# Nanobody recognition of an acidic strand surface in a DUF1292 protein

The site considered here, on a DUF1292 domain-containing protein from Eubacteriales, places carboxylates beside hydrophobic side chains and exposed backbone. A binder must cover the nonpolar surface without leaving the neighboring charges and peptide groups short of partners.

Target sequence: MEEYEVIRIPVSDGTEKEFAIMDTFTVEEKHYMAVSLIEEDEIQEGVYLYRYRDAEDGDIVVEQITEPAEYKRVSRAYEAR

Starting nanobody: QVQLVESGGGLVQAGGSLRLSCAASGSTFRSYVIGWYRQAPGKQRDFLAVINIFGGTNYADSVKGRFTISRDNAKNTAYLQMNSLKVEDTAVYYCAARESNSGDEIYWGQGTQVTVSS

This is the structural model for those sequences.
Amino acid sequence: MEEYEVIRIPVSDGTEKEFAIMDTFTVEEKHYMAVSLIEEDEIQEGVYLYRYRDAEDGDIVVEQITEPAEYKRVSRAYEAR
Amino acid sequence: QVQLVESGGGLVQAGGSLRLSCAASGSTFRSYVIGWYRQAPGKQRDFLAVINIFGGTNYADSVKGRFTISRDNAKNTAYLQMNSLKVEDTAVYYCAARESNSGDEIYWGQGTQVTVSS
Repeated sequence: MEEYEVIRIPVSDGTEKEFAIMDTFTVEEKHYMAVSLIEEDEIQEGVYLYRYRDAEDGDIVVEQITEPAEYKRVSRAYEAR
Repeated sequence: QVQLVESGGGLVQAGGSLRLSCAASGSTFRSYVIGWYRQAPGKQRDFLAVINIFGGTNYADSVKGRFTISRDNAKNTAYLQMNSLKVEDTAVYYCAARESNSGDEIYWGQGTQVTVSS
């Protein structure tokens, strides 16, 4: 099994979920990551895309991609990798 | 949980260089934010540098340009390259690890002494 970085991200129901980081990449000078949910120590099918930036304290600031055009553009970039 | 051991400290002349290592065991290193701190006798522990899970770094102003933090996830090790050392850099140096974006639990090493002589 490949080794993956793991990050916890707050989701819409107010809980934190654990994700494996599948890839990171840049589109138009913004940073994005592709992540897959981890449940019961297993990586689930499906990939979610988030924008991110570095925080000064070493955390990753995770932002949802809410604009459909941005999501489409980032999805195409991920698929081309 | 993770266990951290610092090494590479010692006596060095002002203007010299040292490379400190922080070896981790017991957990998945690549998911940890790694920091370096130092504490001189009678003073508070000072932040020096941090490296995130993607390799992004940040430095305290007092060491920017002289110190470089790095990590080697394959070796479960982080490093602090210290150049242009000054007598004022004399301290016990600590690495710290914490999971990115979660929990406040911070794991500390036992420290390594760096002494800079003039």

All structures and outcomes are computed predictions, not measurements. Numbering runs sequentially along each chain rather than by an antibody scheme. Substitutions are in the nanobody, and each variant is compared with the parent sequence, the best design up to that point.

## CDR1 and the target's first strand

S31F/N52V is strongly disfavored by the calculation. In the parent, binder Ser31 hydrogen-bonds to the backbone of target Val6, and binder Asn52 to target Asp54. Neither new side chain can form such bonds, which may be why no reliable complex emerges.

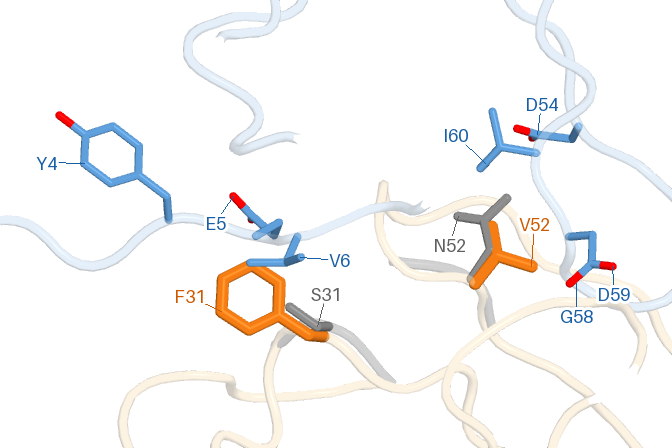
S31F/N52V overlaid on the parent pose near target Val6 and Asp54, with old side chains gray, new ones orange and target residues blue. Only one of the repeated predictions is pictured each time, with dashes for its possible hydrogen bonds; the text goes by what most predictions agree on, which may be fewer bonds.

R30P/S31D/N101I is expected to hurt greatly, and its placement is uncertain. It removes binder Arg30's salt bridge to target Glu3 and the amide of binder Asn101, which bonds to the backbone of target Ile60. Aspartate also adds negative charge near an acidic surface.

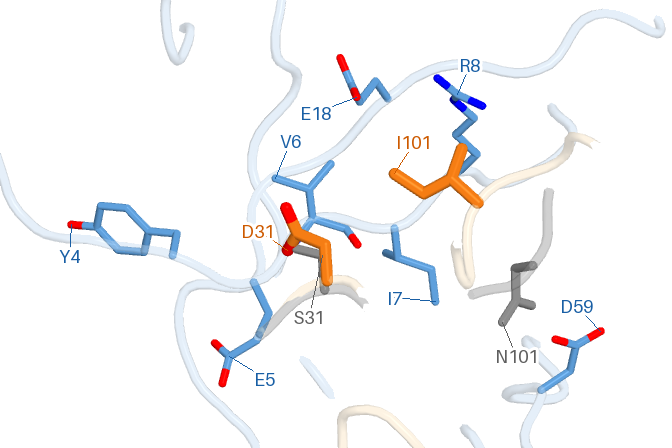
N101I and S31D overlaid on the parent pose near target Val6, Ile7 and Asp59.

The calculation also weighs heavily against R30N/S31V/R98K/N101W. Lysine keeps the charge that pairs binder Arg98 with target Asp59, but the other substitutions replace polar contacts at both CDR1 and CDR3. Without a dependable pose, their effects cannot be separated.

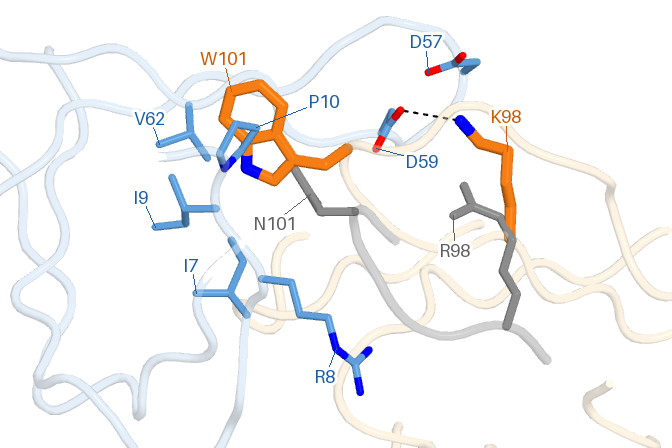
N101W and R98K beside target Ile7, Asp57 and Asp59.

## The acidic turn and the hydrophobic patch

I34M/N58K is favored and becomes the parent sequence. Binder position 34 makes no steady target contact with either residue. Binder Lys58 keeps asparagine's hydrogen bond to the backbone of target Glu56 and adds packing on target Gly58, and its charge plausibly suits this acidic turn. Binder Arg98 gains a salt bridge to target Asp57, while CDR1 loses its bonds to the backbone of target Glu3 and Val6.

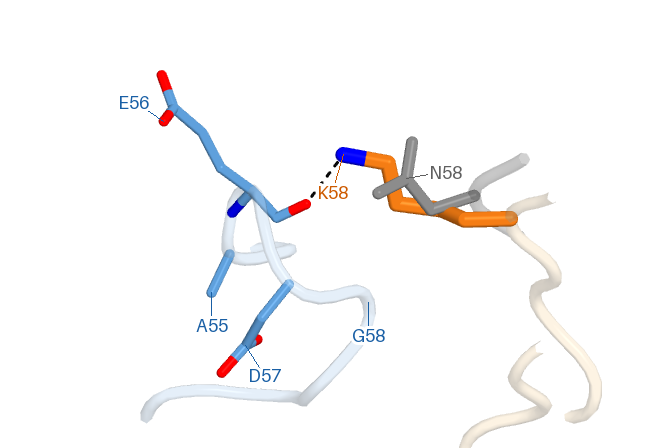
N58K beside target Glu56, Asp57 and Gly58.

F54S/R98H/N101W is expected to hurt severely and yields no trustworthy pose. Binder Phe54, in CDR2, covers a largely hydrophobic patch of target Ile21, Thr24, Met33, Tyr52 and Ile60, which serine is probably too small to fill. Mostly neutral histidine is also a poor substitute for arginine in salt bridges.

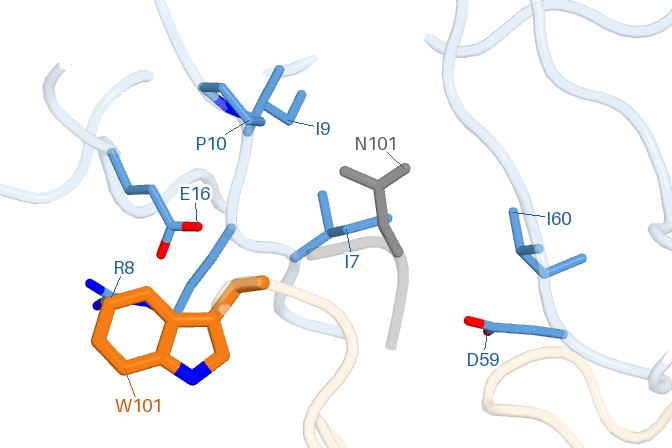
N101W overlaid on the parent pose near target Ile7, Arg8 and Pro10.

F54Y/S102H is disfavored. Binder Tyr54 stays on the patch but loses target Glu5 and Ile21. Whereas binder Ser102 touches target Pro10 and bonds to Glu16, histidine turns to target Asp57 and Asp59. Binder Arg98 loses its salt bridges to those aspartates, suggesting a costly rearrangement of CDR3.

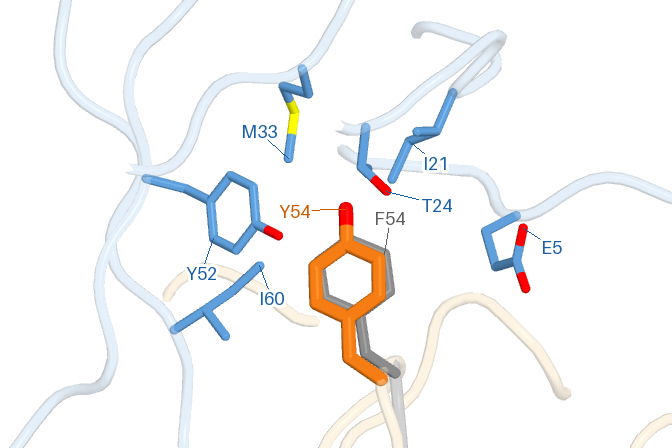
F54Y among target Ile21, Thr24, Met33, Tyr52 and Ile60.

A large loss is predicted for S31L/N52D/K58R/S100Y, which has no well-defined pose. In the parent, binder Asn52 bonds to the backbone of target Gly58, and binder Ser100 to target Asp59. Aspartate could be repelled there, and tyrosine could crowd the turn.

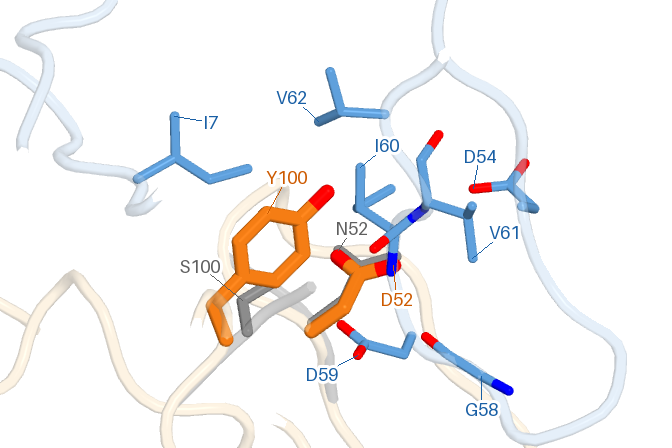
S100Y and N52D overlaid on the parent pose near target Gly58 and Asp59.

## CDR3 and its neighbors along the strands

R30T/R98K/S102L/D104K is expected to help and is carried forward. Binder Leu102 trades serine's hydrogen bond for packing across target Ile9, Pro10 and Glu16, a plausible use of a larger nonpolar group. Binder Lys98 keeps the salt bridge to target Asp59 but not Asp57, and binder Thr30 keeps a bond to the backbone of target Tyr4. Binder Lys104 has no steady contact, though the charge reversal may suit an acidic target.

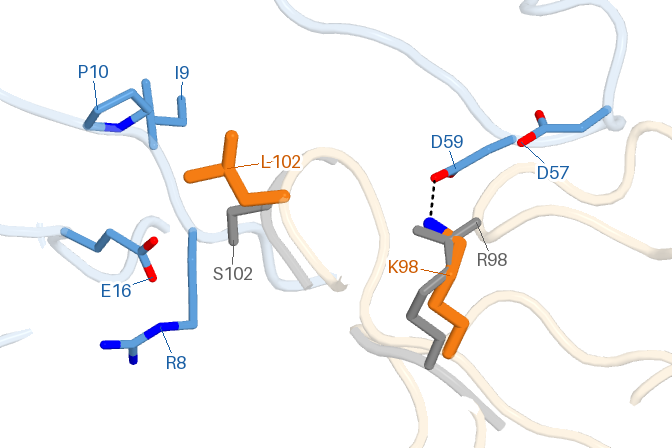
S102L and R98K beside target Ile9, Pro10, Glu16 and Asp59.

V33Y/I53M/N101I/L102Y is strongly disfavored, with no convincing complex. Tyrosines replace binder Val33, against target Asp59, and the newly introduced Leu102, and may be too bulky. Isoleucine also lacks the amide of binder Asn101, which in this parent bonds to the backbone of target Arg8 and Val62.

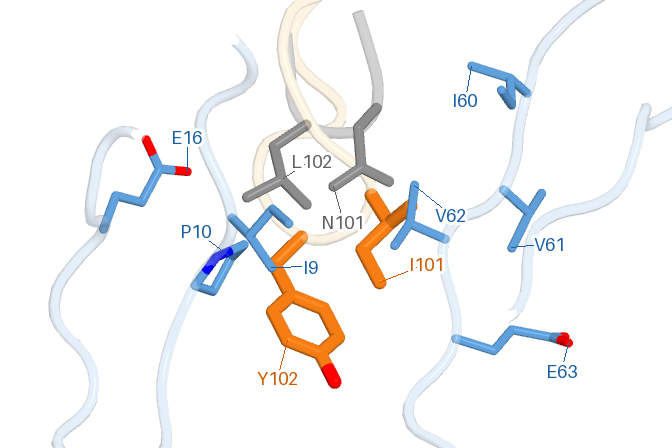
N101I and L102Y near target Ile9, Pro10 and Val62.

The calculation is sharply against F54W/K98G and leaves its orientation unresolved. Glycine removes binder Lys98's salt bridge to target Asp59 and may loosen CDR3, while tryptophan may overfill the patch around target Ile21. Either could be responsible.

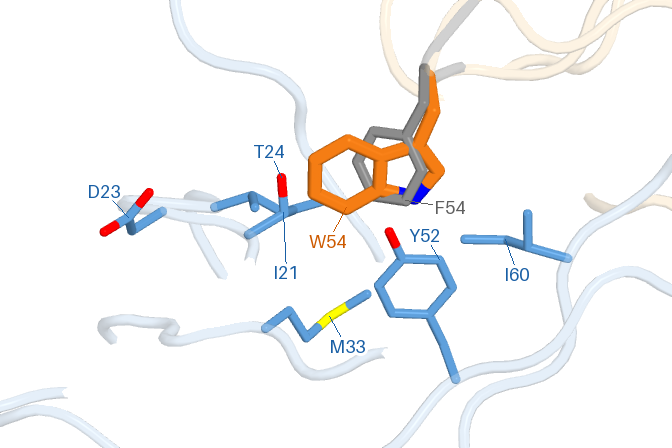
F54W overlaid on the parent pose near target Ile21, Met33 and Tyr52.

T30V/S100D is expected to hurt badly, again without a reliable pose. Valine lacks the hydroxyl of binder Thr30, the residue bonded to target Tyr4. Charge repulsion is a likelier concern, since aspartate replaces a serine that hydrogen-bonds to target Asp59.

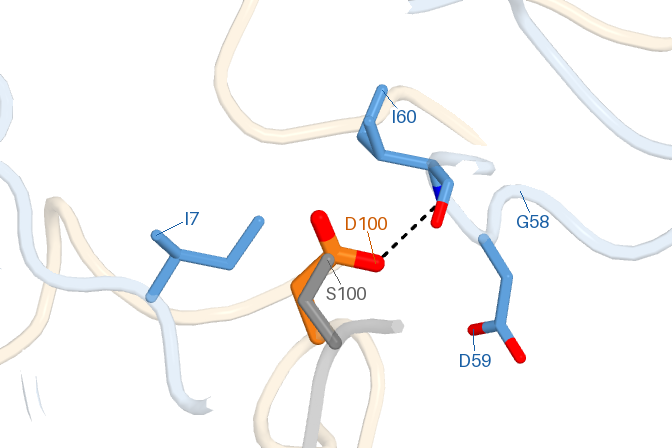
S100D near target Gly58, Asp59 and Ile60.

T30R/N101F/L102S is heavily disfavored. Binder Arg30 regains its salt bridge to target Glu3, and binder Phe101 exchanges asparagine's bonds to the target backbone for packing on target Ile7, Ile60 and Val62. However, binder Ser102 gives up target Ile9 and Pro10, and CDR1 loses its packing on target Val6. Lost nonpolar coverage may contribute, though the contacts do not clearly explain so large a decline.

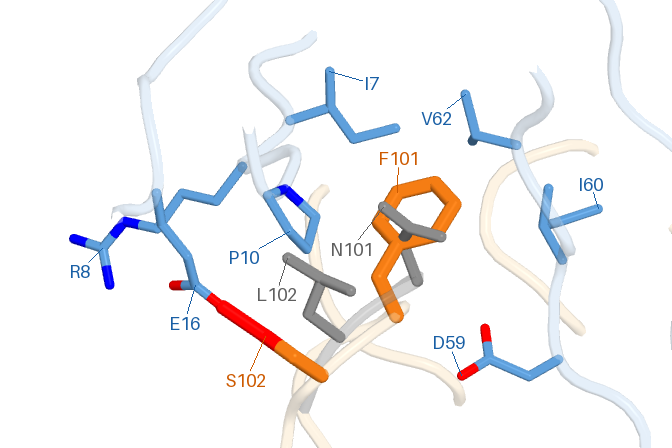
N101F and L102S beside target Ile7, Pro10, Glu16 and Val62.

## CDR2 and the strand following the turn

For N52K/I53Q/K58N/L102F, the calculation is strongly unfavorable and settles on no binding mode. Binder Asn52 and Ile53 both rest on target Ile60, a poor partner for a charged amine or an added amide. The variant also removes the lysine at the acidic turn and enlarges binder Leu102.

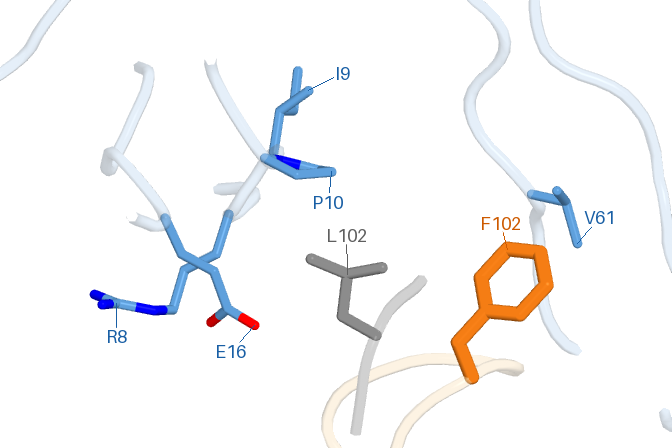
L102F overlaid on the parent pose near target Ile9, Pro10 and Glu16.

V33R/I53M/F54Y/L102V is expected to hurt markedly. Arginine might seem suited to target Asp59, but it is much longer than binder Val33, and valine at binder position 102 may fall short of target Pro10. The pose is too uncertain to check either idea.

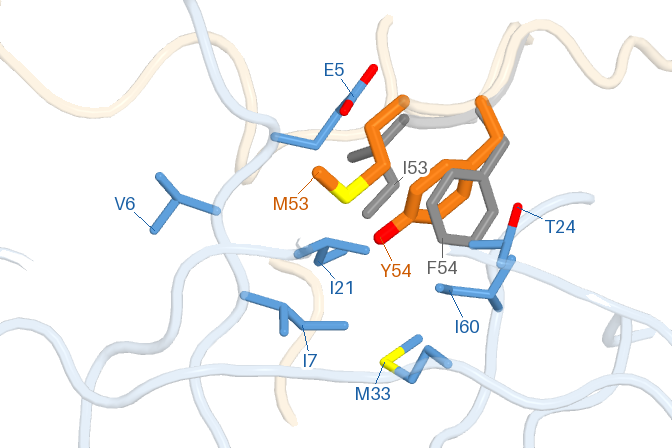
F54Y and I53M overlaid on the parent pose near target Ile7, Ile21 and Ile60.

N52I/S100T is strongly disfavored and lacks a credible pose. Isoleucine could in principle pack on target Ile60 as binder Asn52 does, and threonine retains a hydroxyl for target Asp59. Both branch close to the backbone, however, perhaps where there is little room.

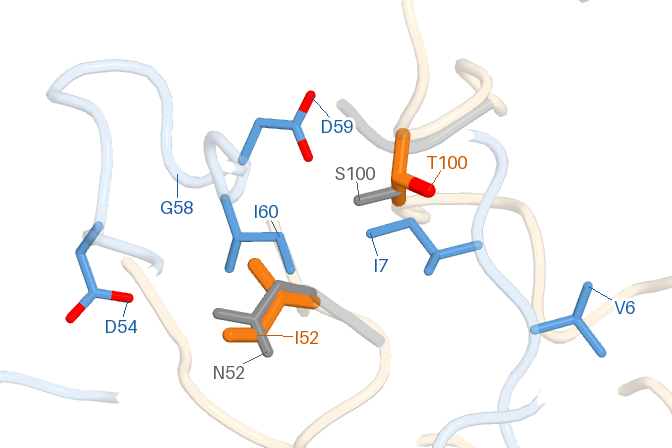
N52I and S100T overlaid on the parent pose near target Asp59 and Ile60.

A steep decline is expected from N52T/I53Y/S100R/N101H. It alters both CDR2 residues that flank target Ile60 at positions 52 and 53, along with the CDR3 pair bonded to target Asp59. Crowding may outweigh arginine's complementary charge, but no dependable structure shows this.

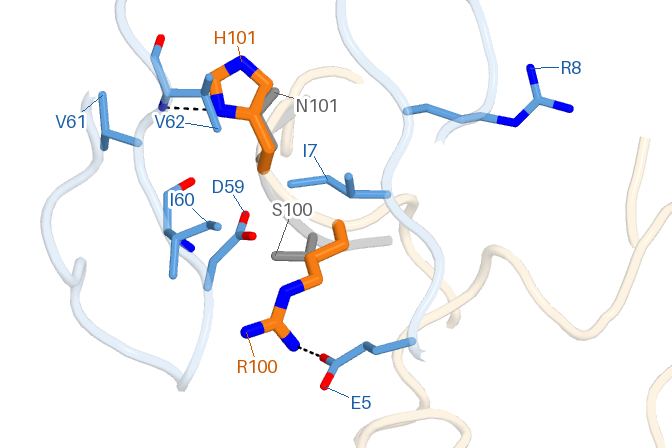
N101H and S100R near target Ile7, Asp59 and Val62.

## The first strand from both ends

T28M/T30Q/L102H is disfavored. Binder Met28 packs on target Val6 as threonine does, while binder Gln30 touches Val6 but loses the bond to target Tyr4. Binder His102 reaches only target Pro10, suggesting that a polar ring covers this surface less well than leucine.

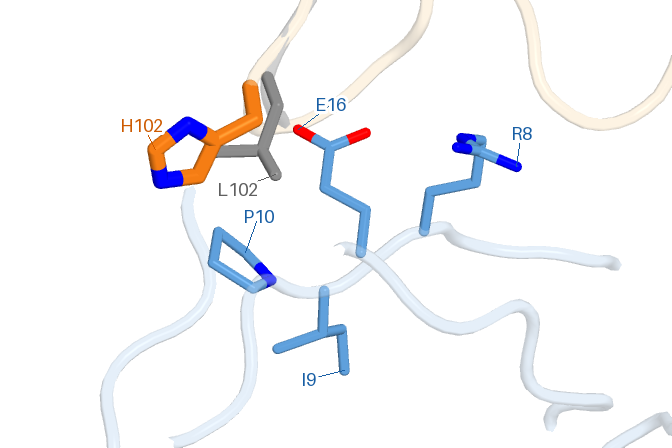
L102H beside target Ile9, Pro10 and Glu16.

The calculation favors T30V/F54L/N101F, which becomes the parent sequence. Binder Val30 trades a hydrogen bond for packing on target Glu5 and Val6, and binder Leu54 keeps the hydrophobic patch except for target Met33. Binder Phe101 spreads over target Ile7, Pro10, Val61 and Val62, retaining the main-chain bond to target Asp59. Binder Asn52 also recovers its bond to target Gly58.

Broader nonpolar packing is a plausible explanation, although no substitution is isolated. Both T30V and N101F appear in earlier disfavored variants, so the accompanying residues evidently matter: here binder Ser100 and Leu102 are both retained.

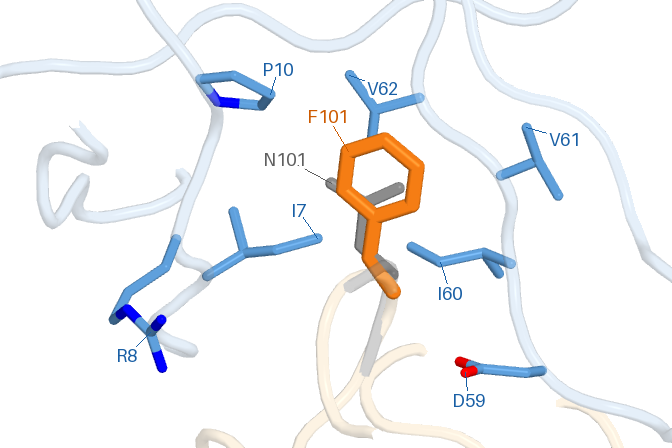
N101F among target Ile7, Pro10, Val61 and Val62.

V30W/K58H is expected to hurt. Binder Trp30 leaves target Val6 for Glu3 and Tyr4, keeping Glu5. Binder His58 only grazes the turn and loses lysine's bonds to the backbone of target Ala55 and Glu56, a plausible cost of a shorter, mostly neutral side chain.

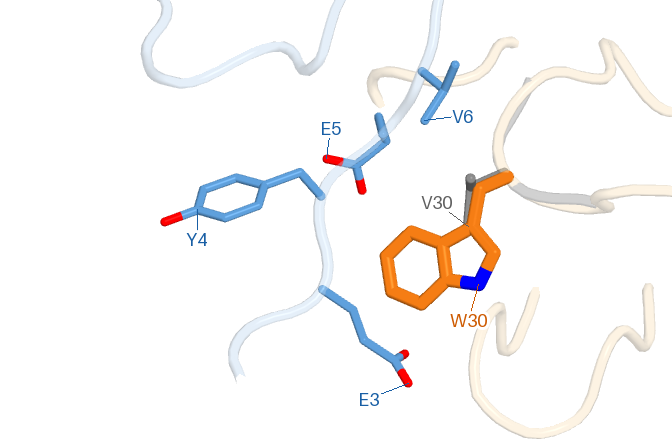
V30W beside target Glu3, Tyr4, Glu5 and Val6.

## What the target asks of a binder

The best design combines R30V/I34M/F54L/N58K/R98K/N101F/S102L/D104K. The calculation favors it strongly over the starting nanobody and models its interface with confidence.

Final sequence: QVQLVESGGGLVQAGGSLRLSCAASGSTFVSYVMGWYRQAPGKQRDFLAVINILGGTKYADSVKGRFTISRDNAKNTAYLQMNSLKVEDTAVYYCAAKESFLGKEIYWGQGTQVTVSS

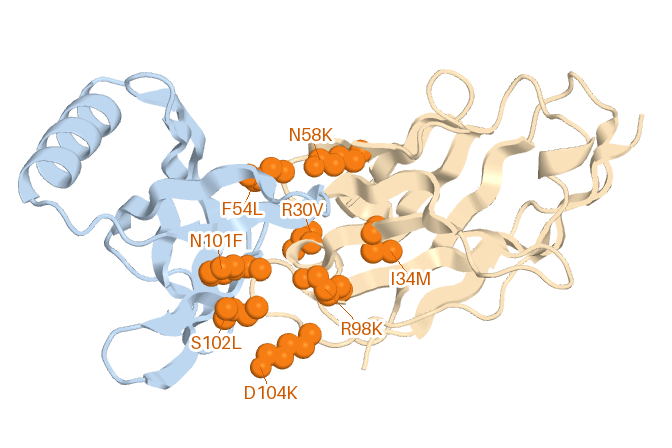
The final complex, with the target pale blue, the nanobody pale orange and side chains that differ from the start as orange spheres.

The predictions favor hydrophobic coverage of the strands. Binder Phe101 and Leu102 together span target Ile7 to Pro10 and reach Val61 and Val62. Binder Ile53 and Leu54 surround target Ile60, with the leucine extending to target Ile21 and Tyr52, while compact binder Val30 and Ser31 rest on target Val6.

At the acidic turn, the predictions favor positive charge and small polar groups: binder Lys58 along target Ala55 and Glu56, Lys98 and Ser100 at target Asp59, and Asn52 at the backbone of target Gly58. Every variant replacing binder Ser31, Val33, Asn52, Ile53 or Ser100 is strongly disfavored, so these are best retained.

The calculations argue against new carboxylates facing the site, loss of positive charge at binder positions 58 and 98, residues larger than phenylalanine at 54, and replacement of leucine at 102. Because substitutions always come in groups, these preferences are inferences from combinations.